# Editing a nanobody against an archaeal CDC48 N-terminal subdomain protein

A tryptophan, the largest of the amino acids, sits next to a phenylalanine in a loop of our target, a CDC48 N-terminal subdomain-containing protein from the TACK group of archaea. The binder is a nanobody, numbered sequentially along its chain, as is the target. Every structure and outcome here is computed by a structural model and remains unverified by experiment.

The target, possibly one domain of a longer protein: MGEAMPYKAKLVIKAPLEGDQGIARLDKKTMDYLGVKKGDKIEITASFWSVRGTYTIATVDELPPEDEGQGIIRLAKDRLLDGNFRVGDKVIVTRA

The starting nanobody: EVQLVESGGGLVQAGGSLRLSCVASGITIEDRAMAWYRQPPGNERDWVATIGLRIIEYADSVKGRFTVSRDNAKNTLYLQMNSLEPEDTATYYCWDFRNKIWGQGTLVTVSS

At the start, the binder's CDR2 lies against target E43, T45, I92 and T94 to A96, while binder A33 and F97 rest on target Y55. Each trial edits the best design so far, which we call the baseline.

## K100Q

What is the verdict on K100Q: tighter, looser or the same binding? Looser, the model predicts. In CDR3, binder K100 forms a salt bridge with target D82, a helix residue, and hydrogen-bonds to its backbone. Glutamine holds no steady contact, and binder W47 also loses target S47. The shorter, neutral side chain probably cannot replace lysine's reach and charge.

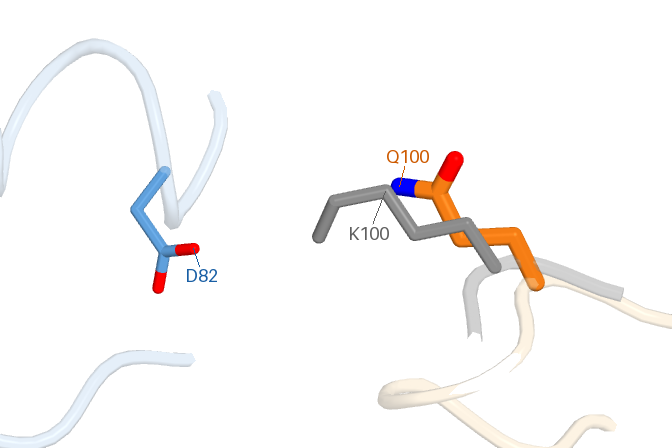
K100Q beside target D82, with the old side chain in gray, the new one in orange and the target in blue. Each close-up shows one of several predicted models, with close polar atoms joined by dashes; the text counts only contacts that most of the models share.

## A33M

How does A33M fare? It is predicted to be severely detrimental. Binder A33, in CDR1, packs on the strand residue Y55 of the target, and with methionine the model cannot place the nanobody reliably. A gap that suits a methyl group may have no room for a long side chain.

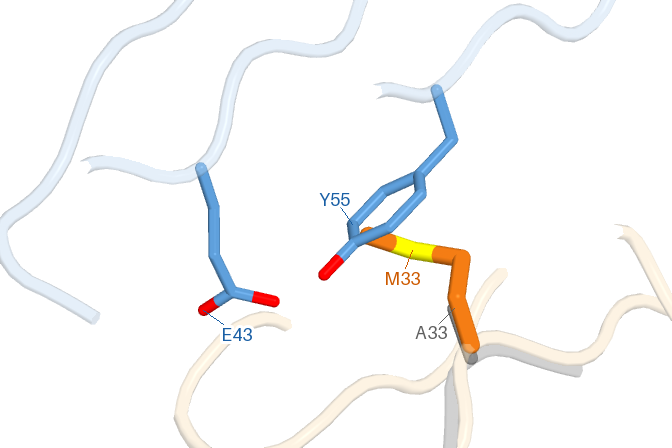
A33M laid onto the earlier pose, near target E43 and Y55.

## K100F

Should we prioritize K100F when choosing binders to make? No, predicted binding falls. Phenylalanine only grazes target D82, and its ring offers neither a charge nor a hydrogen bond. Binder I56 gains a backbone hydrogen bond to target K8, but binder W47 loses target S47, and the gain evidently does not cover the losses.

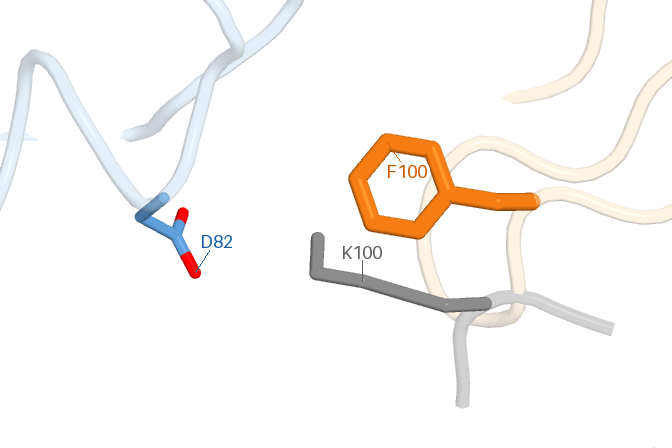
K100F beside target D82.

## I55W

Does binding get better or worse with I55W? Much worse, the model expects. Binder I55, in CDR2, packs on target E43, T45, I92 and T94, and its backbone hydrogen-bonds to E43. With tryptophan, no trustworthy pose emerges. Isoleucine appears to fit these strand residues closely, and a double ring would plausibly pry the surfaces apart.

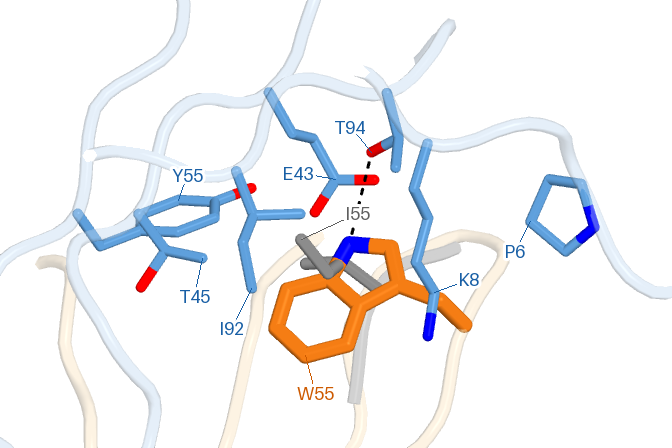
I55W among target residues including E43, T45, I92 and T94.

## L53K

Is L53K better than the baseline, worse or the same? Worse, by prediction. Binder position 53 in CDR2 keeps its backbone hydrogen bond to target E43, but lysine packs on target A96 where leucine packed on E43. Binder R54 also loses its hydrogen bond to the A96 backbone. No salt bridge forms, so a positive charge near an acid seems to earn nothing here.

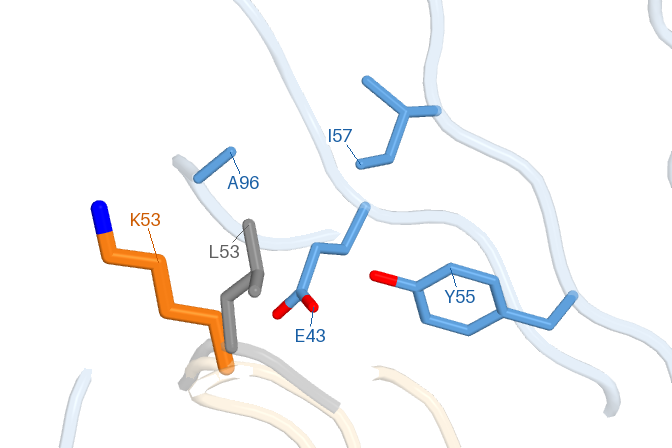
L53K near target E43, Y55, I57 and A96.

## G52H

Would you call G52H a gain or a loss? The model suggests a heavy loss. Binder G52, in CDR2, lightly brushes target E43 and Y55, and histidine leaves the docking uncertain. The space between those residues is probably too small for a ring.

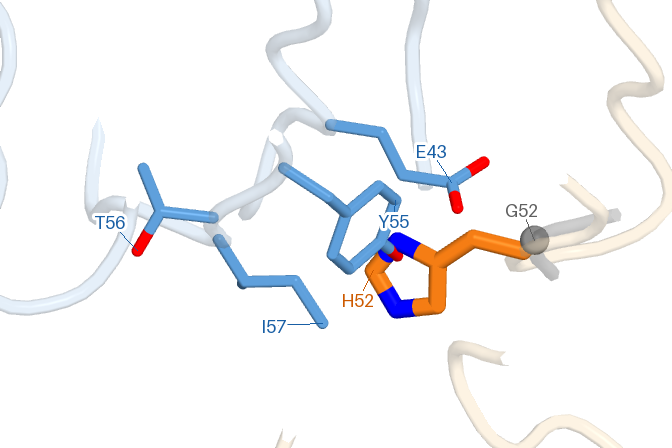
G52H laid onto the earlier pose, near target E43, Y55, T56 and I57.

## L53D

Does L53D bind more tightly, more loosely or the same? Far more loosely, as modelled. Binder L53 packs on target E43, and with aspartate there is no dependable pose. Both charged replacements give up leucine's nonpolar surface, and this one also brings an acid up to an acid, which may explain why it fares worse than lysine.

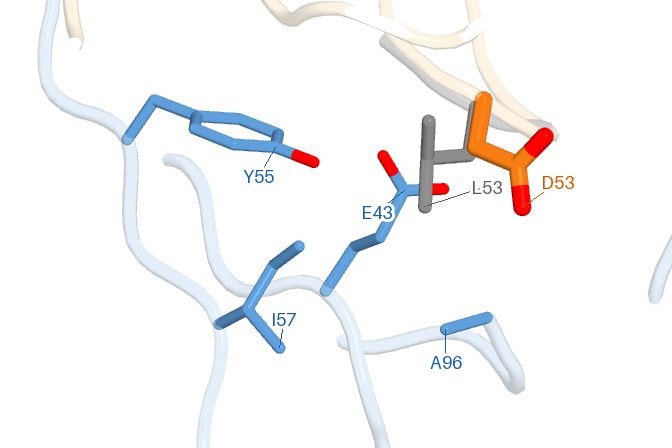
L53D laid onto the earlier pose, near target E43, Y55, I57 and A96.

## Y58N

What do we make of Y58N? It is predicted to be about neutral. Binder Y58, in CDR2, scarcely reaches target S47, and asparagine makes no lasting contact. Binder W47 loses S47 too, at little apparent cost. Position 58 seems peripheral, and the baseline keeps its tyrosine.

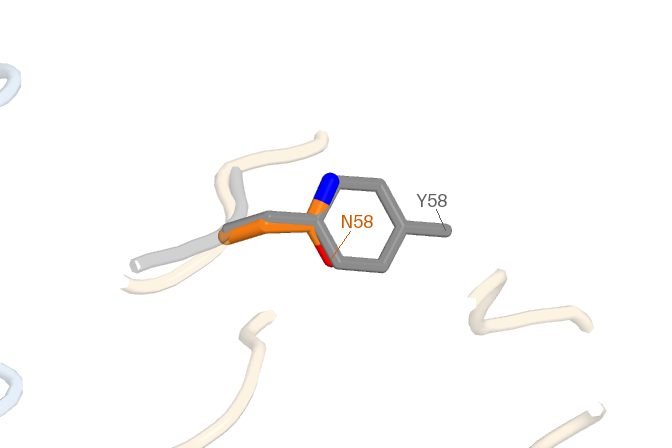
Y58N, with no target residue close enough to be drawn.

## T50A and R54I

Does the pair T50A and R54I deserve priority? No, expected binding drops sharply. In CDR2, binder T50 only skims target Y55, whereas binder R54 packs on target R95 and A96 and hydrogen-bonds to E43 and the A96 backbone. The variant has no convincing pose. Arginine has more to lose, but the paired edits cannot be judged separately.

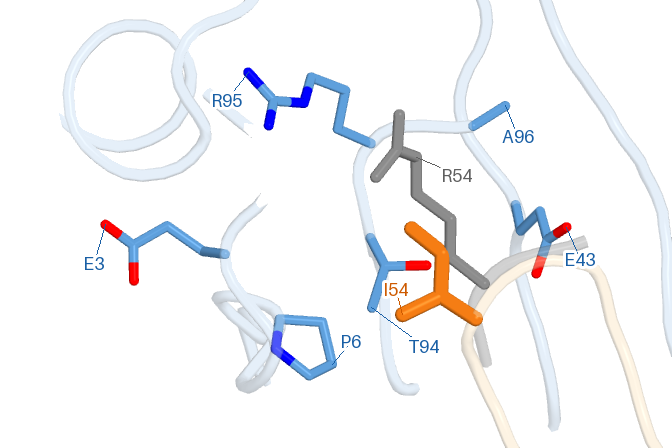
R54I near target residues including P6, E43, R95 and A96.

## F97G and K100N

Can you tell me how the variant with F97G and K100N holds on to the target? Far more weakly than the baseline, according to the model. These CDR3 edits remove both the binder's ring on target Y55 and its charge at target D82, and the complex no longer settles into a reliable arrangement. Either edit, or both, could be responsible.

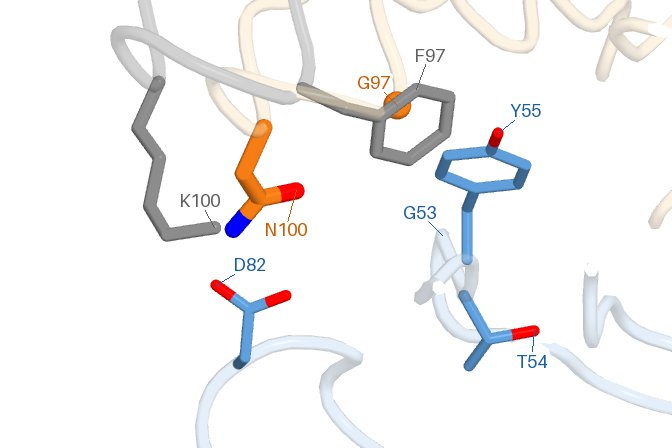
F97G and K100N near target G53, T54, Y55 and D82.

## A33I and F97I

How does A33I with F97I compare with the baseline? It is computed to be much worse. Binder A33 and F97 both pack on target Y55, and with isoleucine at each the model finds no credible placement. The branched side chains may crowd the tyrosine, though neither edit is isolated.

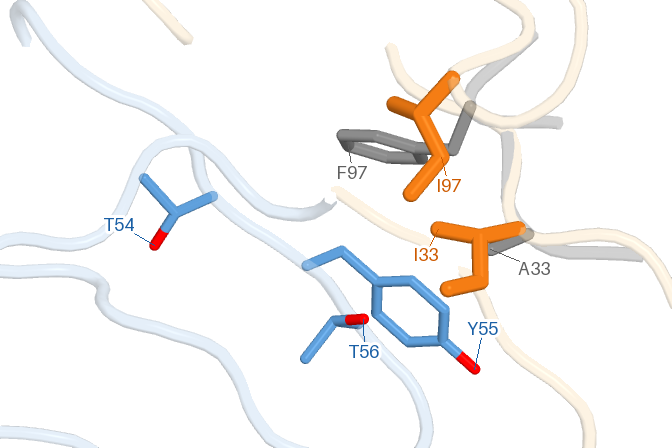
F97I and A33I laid onto the earlier pose, near target T54, Y55 and T56.

## R54E

Is R54E a gain or a loss? Seemingly a large loss in predicted binding. Binder R54 lies along target R95 and A96, and glutamate leaves the pose unresolved. Pairing an acid with R95 sounds attractive, but target E43 is also close. Arginine's length and hydrogen-bond donors probably matter, and neither glutamate nor the earlier isoleucine supplies them.

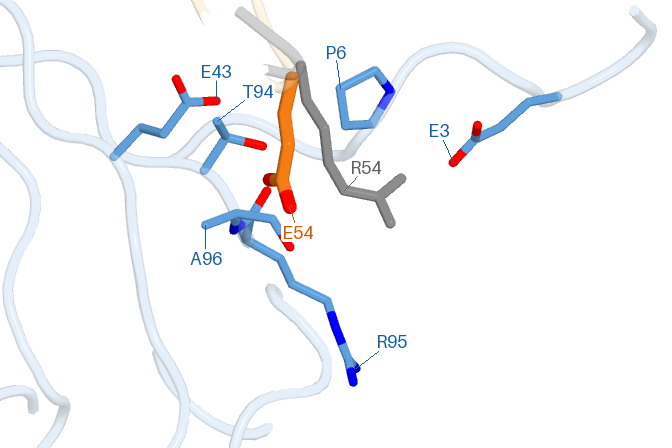
R54E laid onto the earlier pose, near target residues including E43, R95 and A96.

## F97N

Is binding tighter, looser or unchanged with F97N? Tighter, the model predicts. At binder position 97, asparagine still packs on target Y55, and binder L53 gains packing on target I57. A compact polar side chain may let the nanobody seat itself better, although no new hydrogen bond explains the result. F97N enters the baseline.

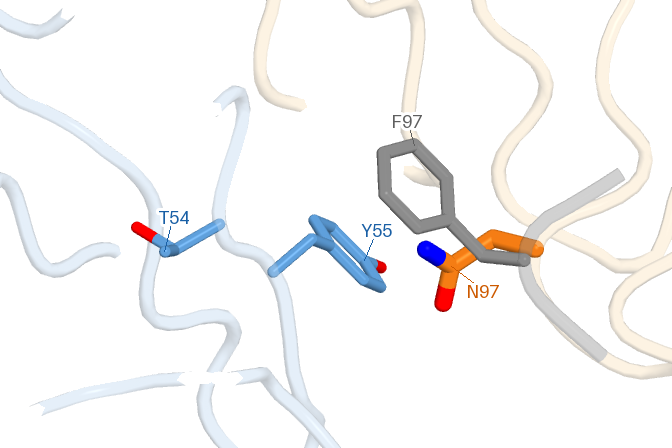
F97N beside target T54 and Y55.

## K100Y

Your verdict on K100Y? Strongly detrimental, as computed. Tyrosine at binder position 100 keeps a hydrogen bond to the backbone of target D82 but loses the salt bridge. Every neutral replacement tried here has accompanied a decline, which suggests that the positive charge matters in this pose.

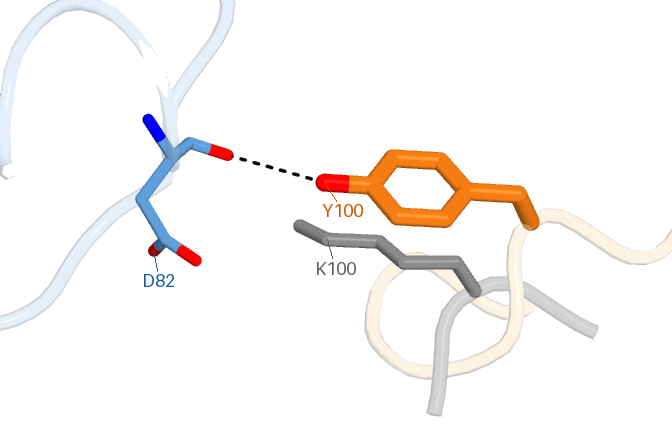
K100Y beside target D82.

## N97L

Should N97L go to the front of the queue? No, predicted binding falls steeply. Leucine packs on target Y55 as binder N97 does, while binder I55 loses its packing on target I92. These contacts hardly explain so large a drop. Still, asparagine outperforms both leucine and phenylalanine, so polarity may suit this spot.

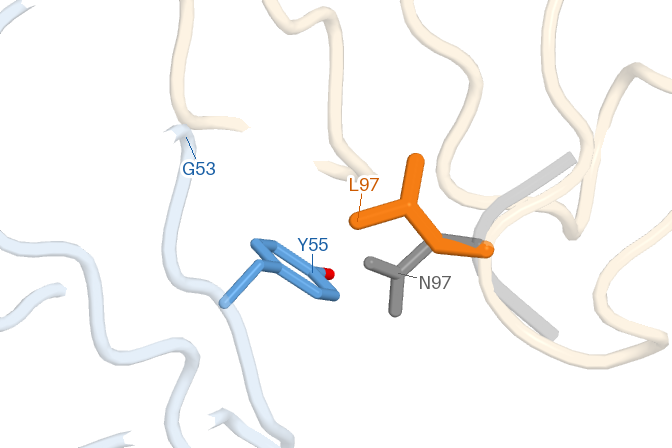
N97L near target G53 and Y55.

## E57L and Y58I

Does binding improve or worsen with E57L and Y58I? It most likely improves, says the model. In CDR2, leucine gives up binder E57's salt bridge with target K8 but keeps its packing on target T45. Binder I55 shifts its packing from T45 to K8, and binder position 58 has no steady contact before or after.

A nonpolar side chain may suit T45, and an exposed salt bridge can be worth little because water competes for both partners. Neither edit can take the credit alone, and both join the baseline.

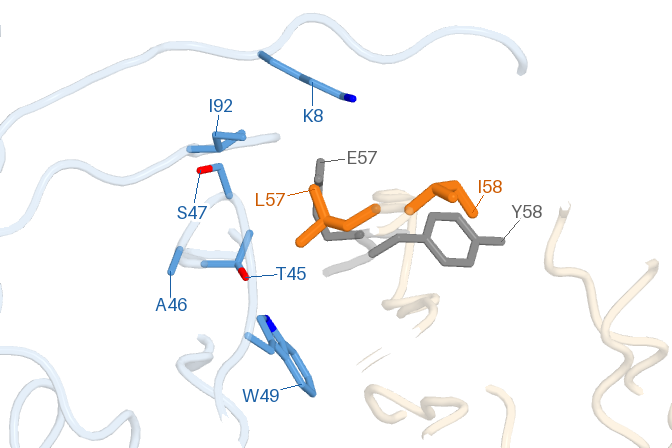
E57L and Y58I near target residues including K8, T45, S47 and W49.

## G52S

Is G52S better, worse or level with the baseline? Better, in the prediction. Where binder G52 made only glancing contact, serine hydrogen-bonds to target E43 and packs on target Y55. It seems small enough to fit where histidine does not, and its hydroxyl suits the acid.

The interface also adjusts. Binder A33, Y37 and L57 gain packing on the target loop at W49, S50 and S47, respectively. Binder L53 leaves target I57, and binder I55 loses both target K8 and its backbone hydrogen bond to E43. G52S is carried forward.

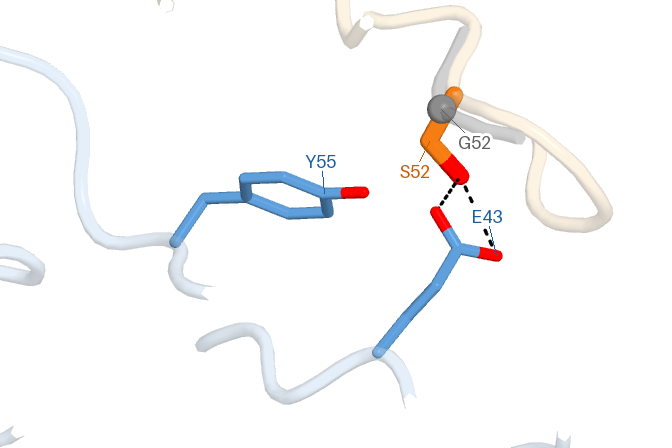
G52S beside target E43 and Y55.

## A35I

Do you see a gain or a loss in A35I? A large loss is predicted. Binder A35, in CDR1, packs on target W49, whereas isoleucine merely brushes target G53. Binder A33 loses W49 too, and binder Y37 loses its packing and hydrogen bond at target S50. New packing by binder I55 on target K8 and binder L57 on target I92 does not compensate. Isoleucine probably fills space that the tryptophan needs.

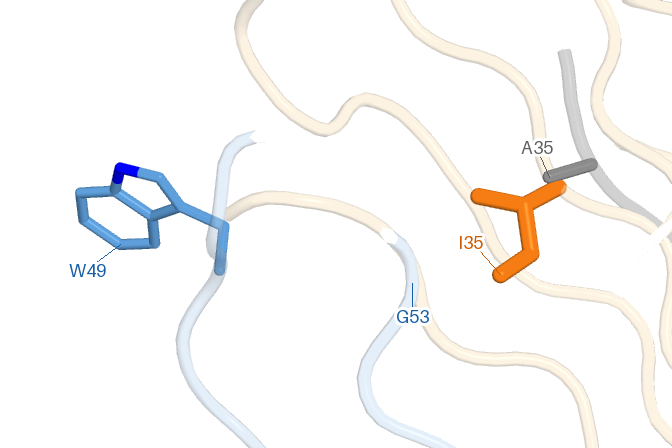
A35I near target W49 and G53.

## L57E and N97S

Do L57E and N97S tighten binding, loosen it or leave it alone? They loosen it greatly, as modelled. Glutamate at binder position 57 regains the salt bridge with target K8, and packs on K8 and I92 in place of T45 and S47. At binder position 97, serine packs on target Y55 where asparagine had come to rest on target W49.

The pose shifts: binder A33 and A35 lose W49, and binder Y37 moves from target S50 to R52 and G53. Losing the tryptophan plausibly outweighs the salt bridge, though we cannot say which edit drives the shift.

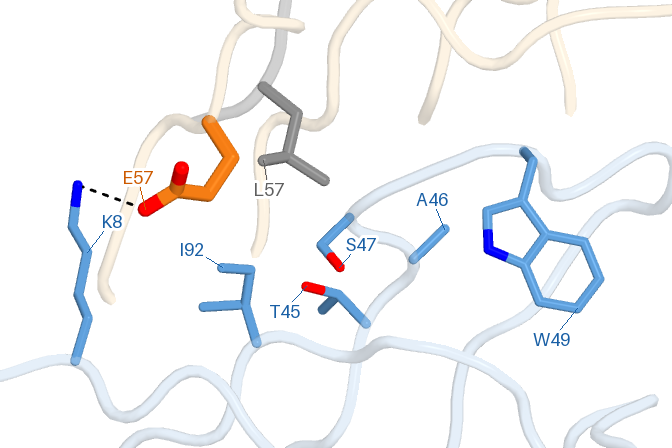
L57E near target residues including K8, T45, W49 and I92.

## The best design

The best design carries G52S, E57L, Y58I and F97N. It is predicted to bind far better than the start, and the model is confident of its interface.

Its sequence: EVQLVESGGGLVQAGGSLRLSCVASGITIEDRAMAWYRQPPGNERDWVATISLRIILIADSVKGRFTVSRDNAKNTLYLQMNSLEPEDTATYYCWDNRNKIWGQGTLVTVSS

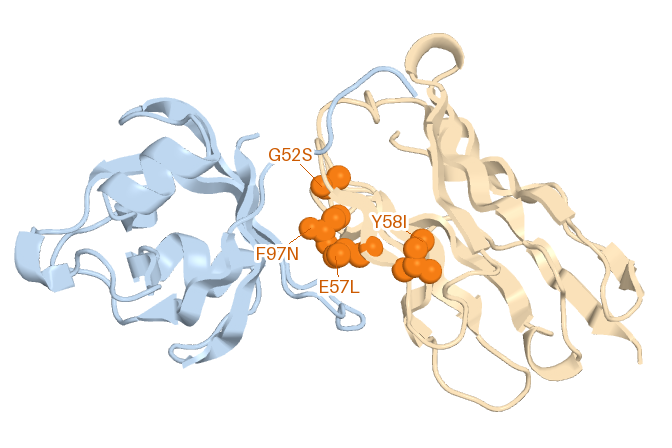
The whole final complex, with the target pale blue, the binder pale orange and the side chains that differ from the start as orange spheres.

## What the target wants from a binder

The predictions favor making room for target W49, on which binder A33, A35, T50 and N97 all pack. That means alanine at 33 and 35, and a compact, polar asparagine at 97. Binder aromatics cover the rest of this loop: W47 on target F48 and W49, Y37 on S50 and V51, W102 on V51, and W95 on R52.

At target E43, they favor a small hydrogen-bonding serine at binder position 52, followed by nonpolar L53 and the long, basic R54, both bonding to E43 through their backbones. Binder R54 also hydrogen-bonds to the backbone of target R95 and A96, despite the like charge of R95. Medium-sized aliphatic side chains suit binder positions 55 and 57, against target T94 and T45, while position 58 appears tolerant. Lysine is preferred at binder position 100, although its partner in the final pose is the backbone of target R52 rather than D82.

On the binder, the predictions argue against bulk at 33, 35, 52 and 55, charge at 53, acid at 54, large nonpolar side chains at 97, and neutral replacements at 100. They also discourage pursuing a salt bridge with target K8 at the expense of the packing around target W49.